# Substitutions in a minibinder against a SnoaL-like domain-containing protein

The target was a SnoaL-like domain-containing protein from an unclassified Novosphingobium.

Target sequence: MPAAALAADPVSPPPAAAPAGSQAAMLTSPDPQLASNKKLVFDFWRVVIEAQNLDRAGDFLAEDYLQHNPNVPTGRAGFVRFFTPYAHASAPVAEIRGGLISITAERDIVVLAFARQMPGKTPQDKPFTTTAFDMFRVKDGRIVEHWDGDVPR

Starting binder sequence: MIKFFSSYVFESEYIERQFEKELEKLAKKAEKKGIDLDDEENLVKVLKKALRKVIDNEFEVAILVFDLMEERKKQ

Structure prediction before any mutation:
Amino acid sequence: MPAAALAADPVSPPPAAAPAGSQAAMLTSPDPQLASNKKLVFDFWRVVIEAQNLDRAGDFLAEDYLQHNPNVPTGRAGFVRFFTPYAHASAPVAEIRGGLISITAERDIVVLAFARQMPGKTPQDKPFTTTAFDMFRVKDGRIVEHWDGDVPR
Amino acid sequence: MIKFFSSYVFESEYIERQFEKELEKLAKKAEKKGIDLDDEENLVKVLKKALRKVIDNEFEVAILVFDLMEERKKQ
Repeated sequence: MPAAALAADPVSPPPAAAPAGSQAAMLTSPDPQLASNKKLVFDFWRVVIEAQNLDRAGDFLAEDYLQHNPNVPTGRAGFVRFFTPYAHASAPVAEIRGGLISITAERDIVVLAFARQMPGKTPQDKPFTTTAFDMFRVKDGRIVEHWDGDVPR
Repeated sequence: MIKFFSSYVFESEYIERQFEKELEKLAKKAEKKGIDLDDEENLVKVLKKALRKVIDNEFEVAILVFDLMEERKKQ
């Protein structure tokens, strides 16, 4: 157990979150449907989000998927229109490049957890690690909903 | 708690300053190589590179690229 900072201490940056193991291991499940759901979301992230292959969005997103990030249009067409103008497509790589901590699936939900490295809030503060979560609902082999922790800008 | 995260995003003044420093550095480097930064494609490439120095999530980078480029067009 790392020594927890006492309540009076200034917030020191936590260490970077360690991945939960290899990404191949993260994709497994004793339930084949959950493994399949994980793989769908994992491939969406590496192919469409990271490699910016927006022409592949239909392999993953249902046409009428619901987007709960308030800064991104809902619907597959809206998603593609939003991200395509400045996309620079590249060849997908086999793993998610961002600091993936875990892939969790239960029933029709998949959650990706990422470590995020952030600069300090002031010049005097050290860089810190925080966490981002992306939650998806899967139905009939497609992503039908997405949530994250973003707020309107 | 949401206010602090939103305030941290708005108080991304420090992150914004770090991004601006990286952008200035990369822009000067590009201009020394004769790259025309009035060309949107070239600007977006430099913008992405600068953003990736302070943000390691491509979804967030993509959203910010869109926001920054659309705001620039309004000027």

All structures and binding outcomes here were predicted computationally, and none was measured experimentally.

## Lys48His

With Lys48His, the binder's predicted hold on the target loosened sharply. In the starting design, Lys48 on helix 2 lay against the target's His88 and hydrogen-bonded to Gln52, His88 and the backbone of Tyr86. The variant could not be placed reliably on the target. Histidine is shorter and usually uncharged, so it probably could not bridge these partners. The starting design remained the current lead.

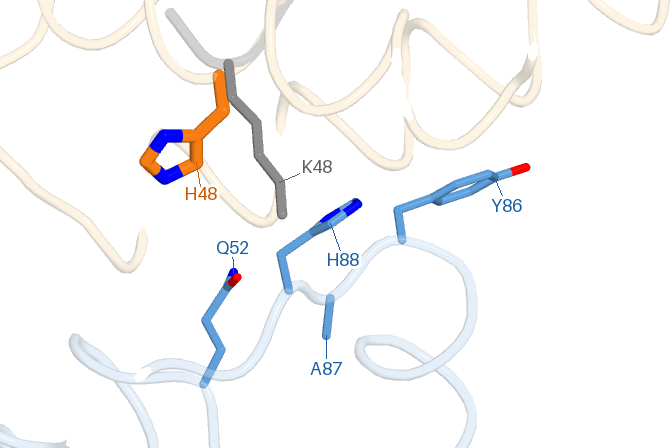
Lys48His near target Gln52, Tyr86 and His88, with the old side chain gray, the new one orange and target residues blue. Dashes in these pictures mark polar contacts in a single prediction; the text counts only contacts that most of the models share.

## Glu41Arg

Glu41Arg in the binder was expected to lower affinity for the target. On helix 2, arginine touched and hydrogen-bonded to target His88 just as glutamate had, while binder Asp56 gained contact with target Arg116. These contacts did not explain the decline, and Glu41 was kept.

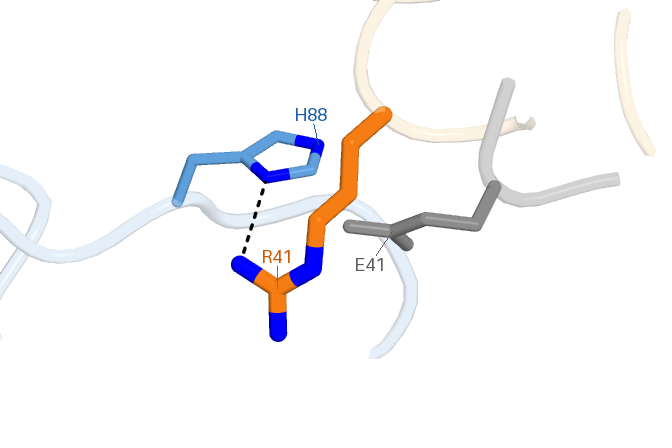
Glu41Arg beside target His88.

## Phe5Met, Glu40Tyr and Lys48Arg

In the model, Phe5Met, Glu40Tyr and Lys48Arg appeared to leave the binder much worse at binding the target. Phe5, in a loop, had made no lasting contact, whereas Glu40 on helix 2 had rested on target Tyr86 and Lys48 had supplied its hydrogen bonds. No dependable complex emerged, and no single substitution could be blamed. All were dropped.

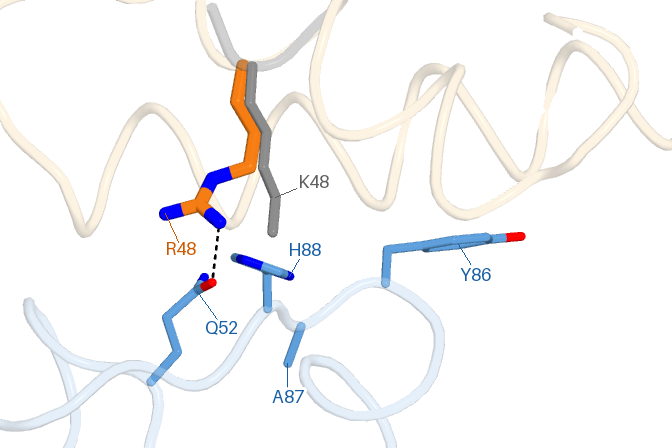
Lys48Arg near target Gln52, Tyr86 and His88.

## Tyr14Arg, Gln18Met and Ile63Trp

The Tyr14Arg, Gln18Met and Ile63Trp variant showed greatly reduced predicted binding and was set aside. On helix 1, Tyr14 had lain along the target loop from Pro119 to Pro123, and Gln18 had grazed Pro119. Ile63 on helix 3 had nestled against target Val72, Phe82 and Phe83. Tryptophan may have crowded that patch, or arginine may have suited the loop poorly, but the variant's placement was too uncertain to tell.

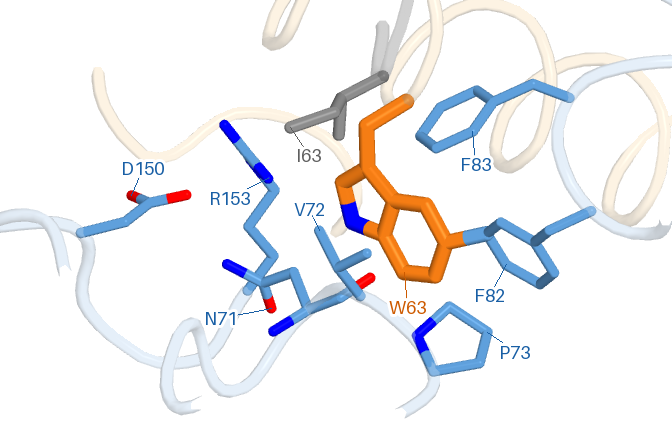
Ile63Trp among target Val72, Phe82 and Phe83.

## Phe66Val

With Phe66Val, the binder's modelled hold on the target tightened greatly. Phe66 on helix 3 had touched target Phe82 and Tyr86, and valine kept both while also reaching Phe83. Elsewhere, binder Ile15 gained target Lys121, while binder Tyr14 and Glu58 lost target Gly120 and Ile49, respectively.

That a smaller side chain reached an additional partner suggested that the helix could settle more snugly against the target's aromatic rings. This variant became the current lead.

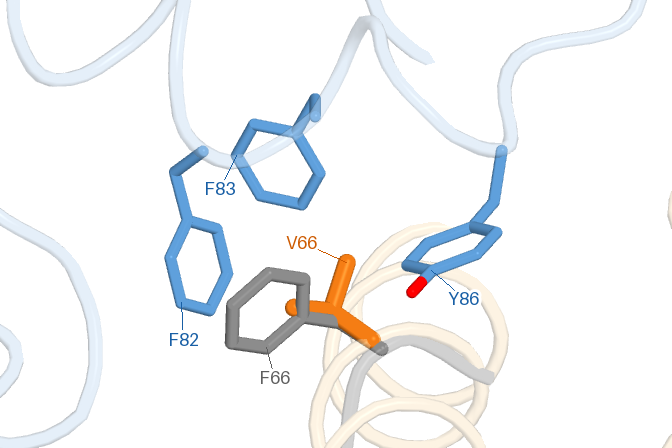
Phe66Val against target Phe82, Phe83 and Tyr86.

## Glu41Gln, Leu64Asp and Asp67Gln

Together, Glu41Gln, Leu64Asp and Asp67Gln were expected to lower affinity severely. Glu41 had touched target His88. On helix 3, Leu64 had leaned on target Arg153 while Asp67 formed a salt bridge with it. The variant had no trustworthy bound arrangement and was discarded. Moving the negative charge along the helix may have sacrificed both interactions with Arg153, although the substitutions were not tested separately.

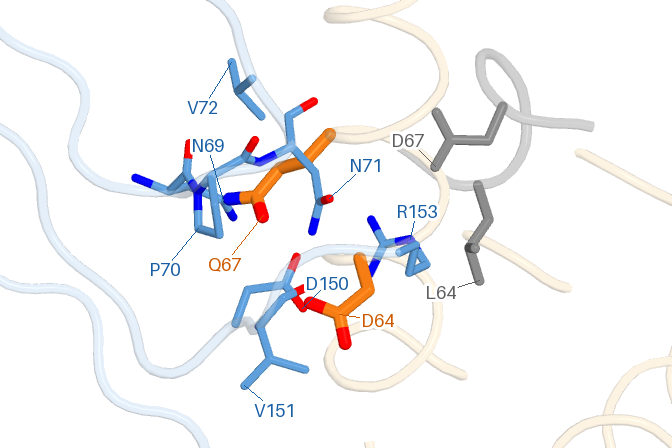
Asp67Gln and Leu64Asp near target Asn71, Asp150 and Arg153, overlaid on the earlier design's pose.

## Val66Trp

In the model, Val66Trp appeared to make the binder far worse at binding. Tryptophan touched target Phe82 and Tyr86 but lost Phe83, and the contact changes at binder Tyr14, Ile15 and Glu58 that had accompanied valine were reversed. This return to the phenylalanine pattern supported the inference that a bulky ring here shifted how the binder sat. Val66 stayed.

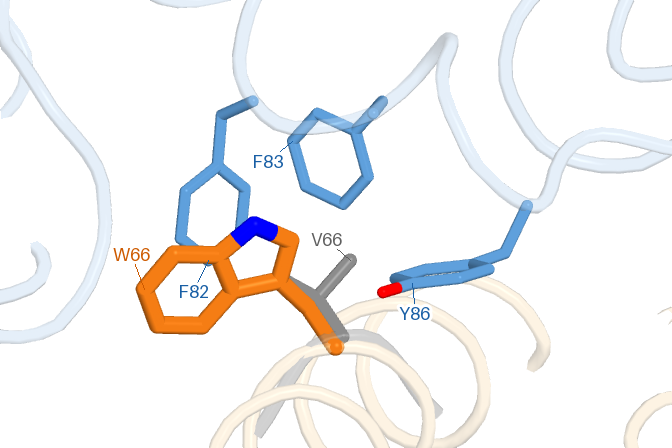
Val66Trp against target Phe82, Phe83 and Tyr86.

## Val44Ser, Val65Phe and Glu70Gln

The Val44Ser, Val65Phe and Glu70Gln variant showed much weaker computed binding. Val44 on helix 2 and Val65 and Glu70 on helix 3 had all met target Tyr86, with Glu70 hydrogen-bonding to it and Val44 also touching target His88. The new contacts could not be established. Changing size, polarity and charge around one tyrosine plausibly spoiled its fit between the helices, and the current lead stood.

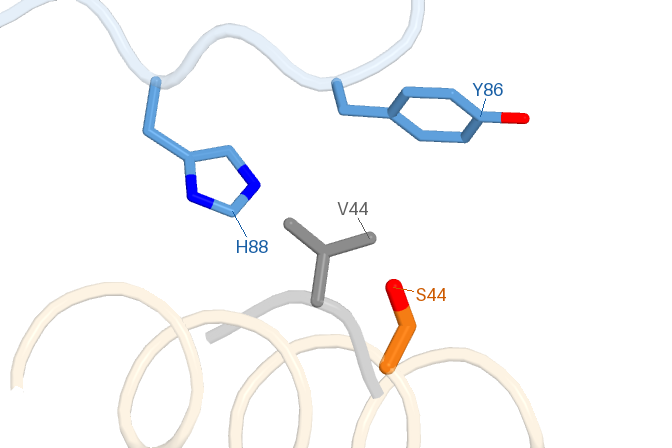
Val44Ser near target Tyr86 and His88, overlaid on the earlier design's pose.

## Glu11Gln, Asp56Asn and Val66Ala

With Glu11Gln, Asp56Asn and Val66Ala, the predicted hold slackened markedly. In the binder's loops, Glu11 had touched target Met118 and Lys121, while Asp56 had met target Arg116 and hydrogen-bonded to the Gln117 backbone. The variant found no convincing position and was not kept. Removing negative charges beside basic residues may have cost attraction, and alanine may have been too small to cover valine's aromatic partners.

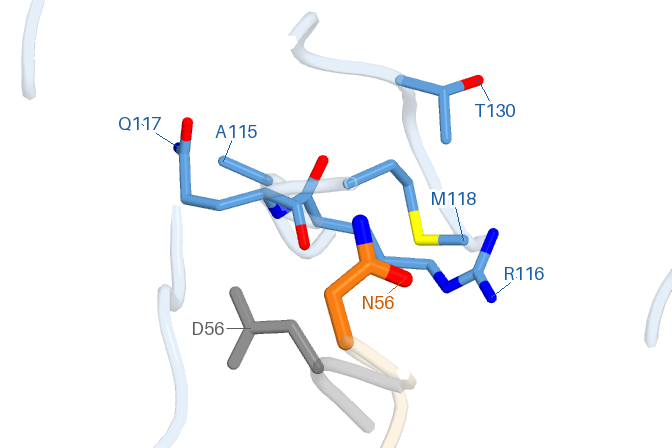
Asp56Asn near target Arg116 and Gln117, overlaid on the earlier design's pose.

## Ile15Thr, Val54Ile and Ile63Met

Ile15Thr, Val54Ile and Ile63Met were jointly expected to cut affinity steeply. On helix 1, Thr15 retained target Pro119 but lost isoleucine's contacts with Gly120 and Lys121. Ile54 on helix 2 still met target Pro119, and Met63 still met target Val72 and Phe83. The smaller, more polar threonine was a plausible cause, though the other substitutions could have worsened the fit without changing partners. None was carried forward.

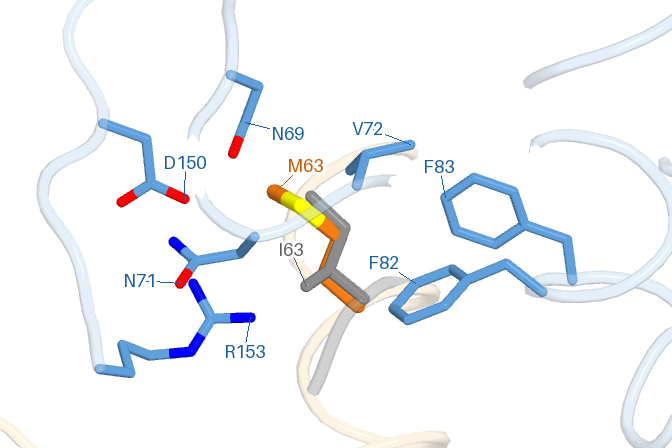
Ile63Met among target Val72, Phe82 and Phe83.

## Glu11Gln, Glu58Tyr and Met69Leu

As modelled, Glu11Gln, Glu58Tyr and Met69Leu left a much poorer binder. Glu11 had adjoined target Met118 and Lys121, while Glu58 and Met69 on helix 3 had touched target Glu50 and Tyr86, respectively. The complex was too uncertain to interpret, and the variant was dropped. Glu11Gln had again accompanied a large loss, but its own effect remained unknown.

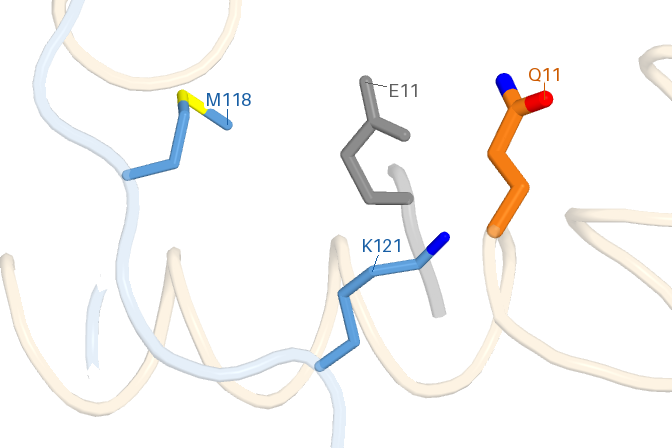
Glu11Gln near target Met118 and Lys121, overlaid on the earlier design's pose.

## Val44Ser, Phe59Leu and Lys73Asn

The Val44Ser, Phe59Leu and Lys73Asn variant showed a large fall in predicted binding. On helix 3, Phe59 had sat among target Trp45, Ile49, Phe83 and His146, and Lys73 had hydrogen-bonded to target Tyr86. No clear binding geometry resulted. Leucine may have underfilled the ring's site, while serine and asparagine may have withdrawn support from Tyr86. The current lead was retained.

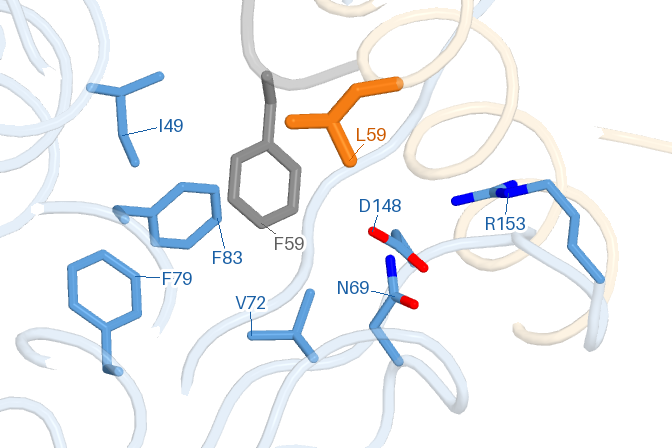
Phe59Leu near target Ile49, Val72, Phe79 and Phe83, overlaid on the earlier design's pose.

## Lys32Ala

With Lys32Ala, the binder's computed hold was essentially unchanged. Neither side chain at this helix 1 position made persistent contact with the target, which probably explained the indifference. The substitution was not adopted.

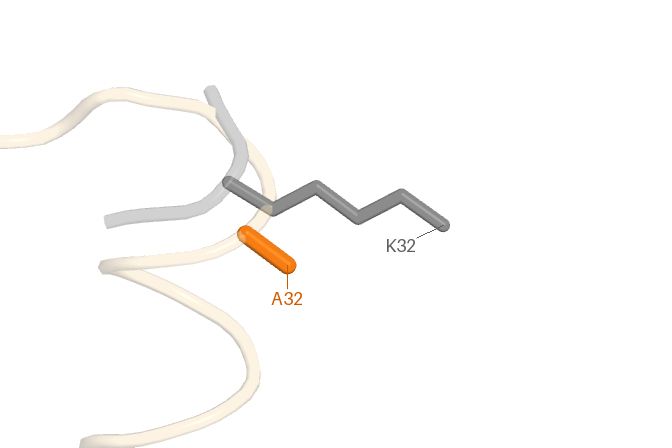
Lys32Ala, with no target residue near enough to draw.

## Asn57Asp, Glu58Pro and Ala62Met

Asn57Asp, Glu58Pro and Ala62Met in the binder were expected to raise affinity. In the loop before helix 3, Asp57 added a salt bridge to asparagine's contact with target Arg116. Pro58 touched the hydrophobic target Ile49, whereas glutamate had lain against the like-charged Glu50. Met62 kept alanine's contact with target Phe83 and extended to Ile49 and Gln52.

Elsewhere, binder Glu11 gained a salt bridge to target Lys121, binder Asp56 gained a backbone hydrogen bond to target Arg116, and binder Glu60 moved its salt bridge from target Arg116 to Arg153. Binder Val54 and Phe59 lost target Pro119 and His146, respectively.

Better charge pairing, fuller packing and proline's suitability for the start of a helix could each have contributed. The substitutions entered the current lead together.

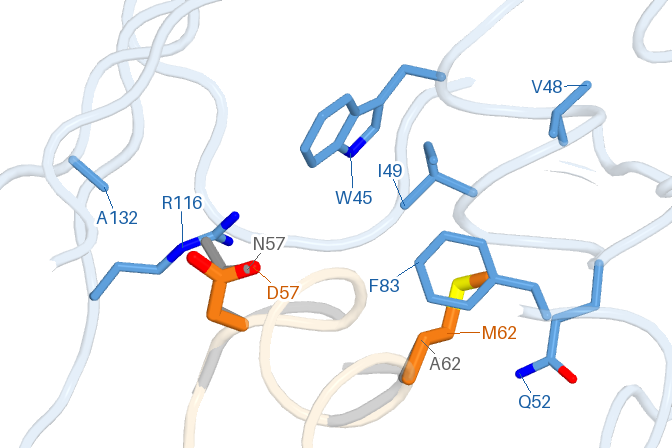
Ala62Met and Asn57Asp near target Ile49, Gln52, Phe83 and Arg116.

## Val66Leu

In the model, Val66Leu appeared to leave the binder worse at binding. Leucine retained target Phe82, Phe83 and Tyr86, but binder Glu70 lost its hydrogen bond and packing with Tyr86, and binder Glu60 came near the like-charged target Asp150. Even modest extra bulk seemed to disturb neighboring interactions, so valine was kept.

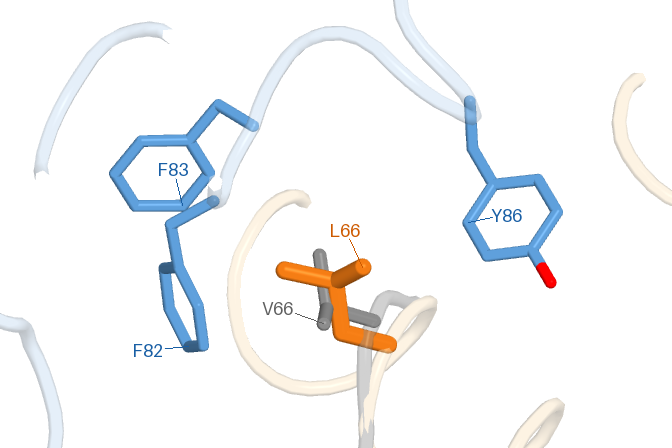
Val66Leu against target Phe82, Phe83 and Tyr86.

## Tyr14Phe, Glu41Asn and Lys48Arg

The Tyr14Phe, Glu41Asn and Lys48Arg variant showed about the same predicted binding as the current lead and did not replace it. Phe14 preserved contact with target Lys121, Thr122 and Pro123, suggesting that tyrosine's hydroxyl was dispensable. Asn41 only brushed target His88.

Arg48, long and positively charged, reproduced lysine's hydrogen bonds to target Gln52, His88 and the Tyr86 backbone. This hinted that Phe5Met or Glu40Tyr had driven the earlier loss involving Lys48Arg, although the surrounding sequence differed.

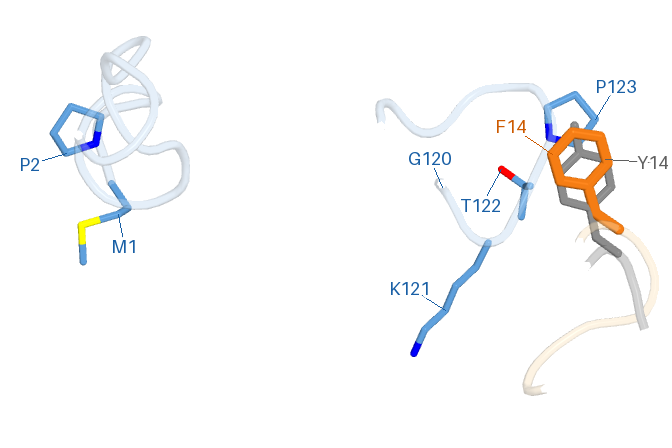
Tyr14Phe beside target Lys121, Thr122 and Pro123.

## The final design and the target's preferences

The best design carried Asn57Asp, Glu58Pro, Ala62Met and Phe66Val. It was predicted to bind far better than the starting design, with a confidently modelled interface.

Final binder sequence: MIKFFSSYVFESEYIERQFEKELEKLAKKAEKKGIDLDDEENLVKVLKKALRKVIDDPFEVMILVVDLMEERKKQ

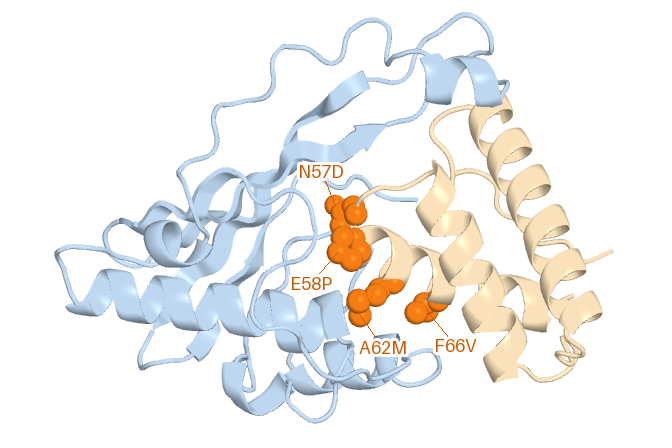
The final complex, with the target pale blue, the binder pale orange and side chains that differ from the start as orange spheres.

The predictions favored a hydrophobic face on binder helix 3, formed by Pro58, Phe59, Met62, Ile63 and Val66, against target Trp45, Ile49, Val72, Phe82 and Phe83. The clearest preference was at position 66, where compact valine outperformed leucine and far outperformed phenylalanine and tryptophan.

Around target Tyr86 and His88, they favored a long, positively charged hydrogen-bond donor at binder position 48, either lysine or apparently arginine. Nonpolar binder Val44, Val65 and Met69 and hydrogen-bonding Glu70 and Lys73 surrounded the tyrosine. Along the target loop from Pro119 to Pro123, the preferred binder had an aromatic ring at 14 and a hydrophobic residue at 15. Its acidic residues at 11, 56, 57 and 60 faced target Lys121, Arg116 and Arg153. Apart from position 48, these preferences rested on combined substitutions and were less certain.

The choices to avoid, by these predictions, were bulk at binder position 66, histidine at 48, arginine at 41 and, more tentatively, removing acidic side chains from beside the target's basic residues.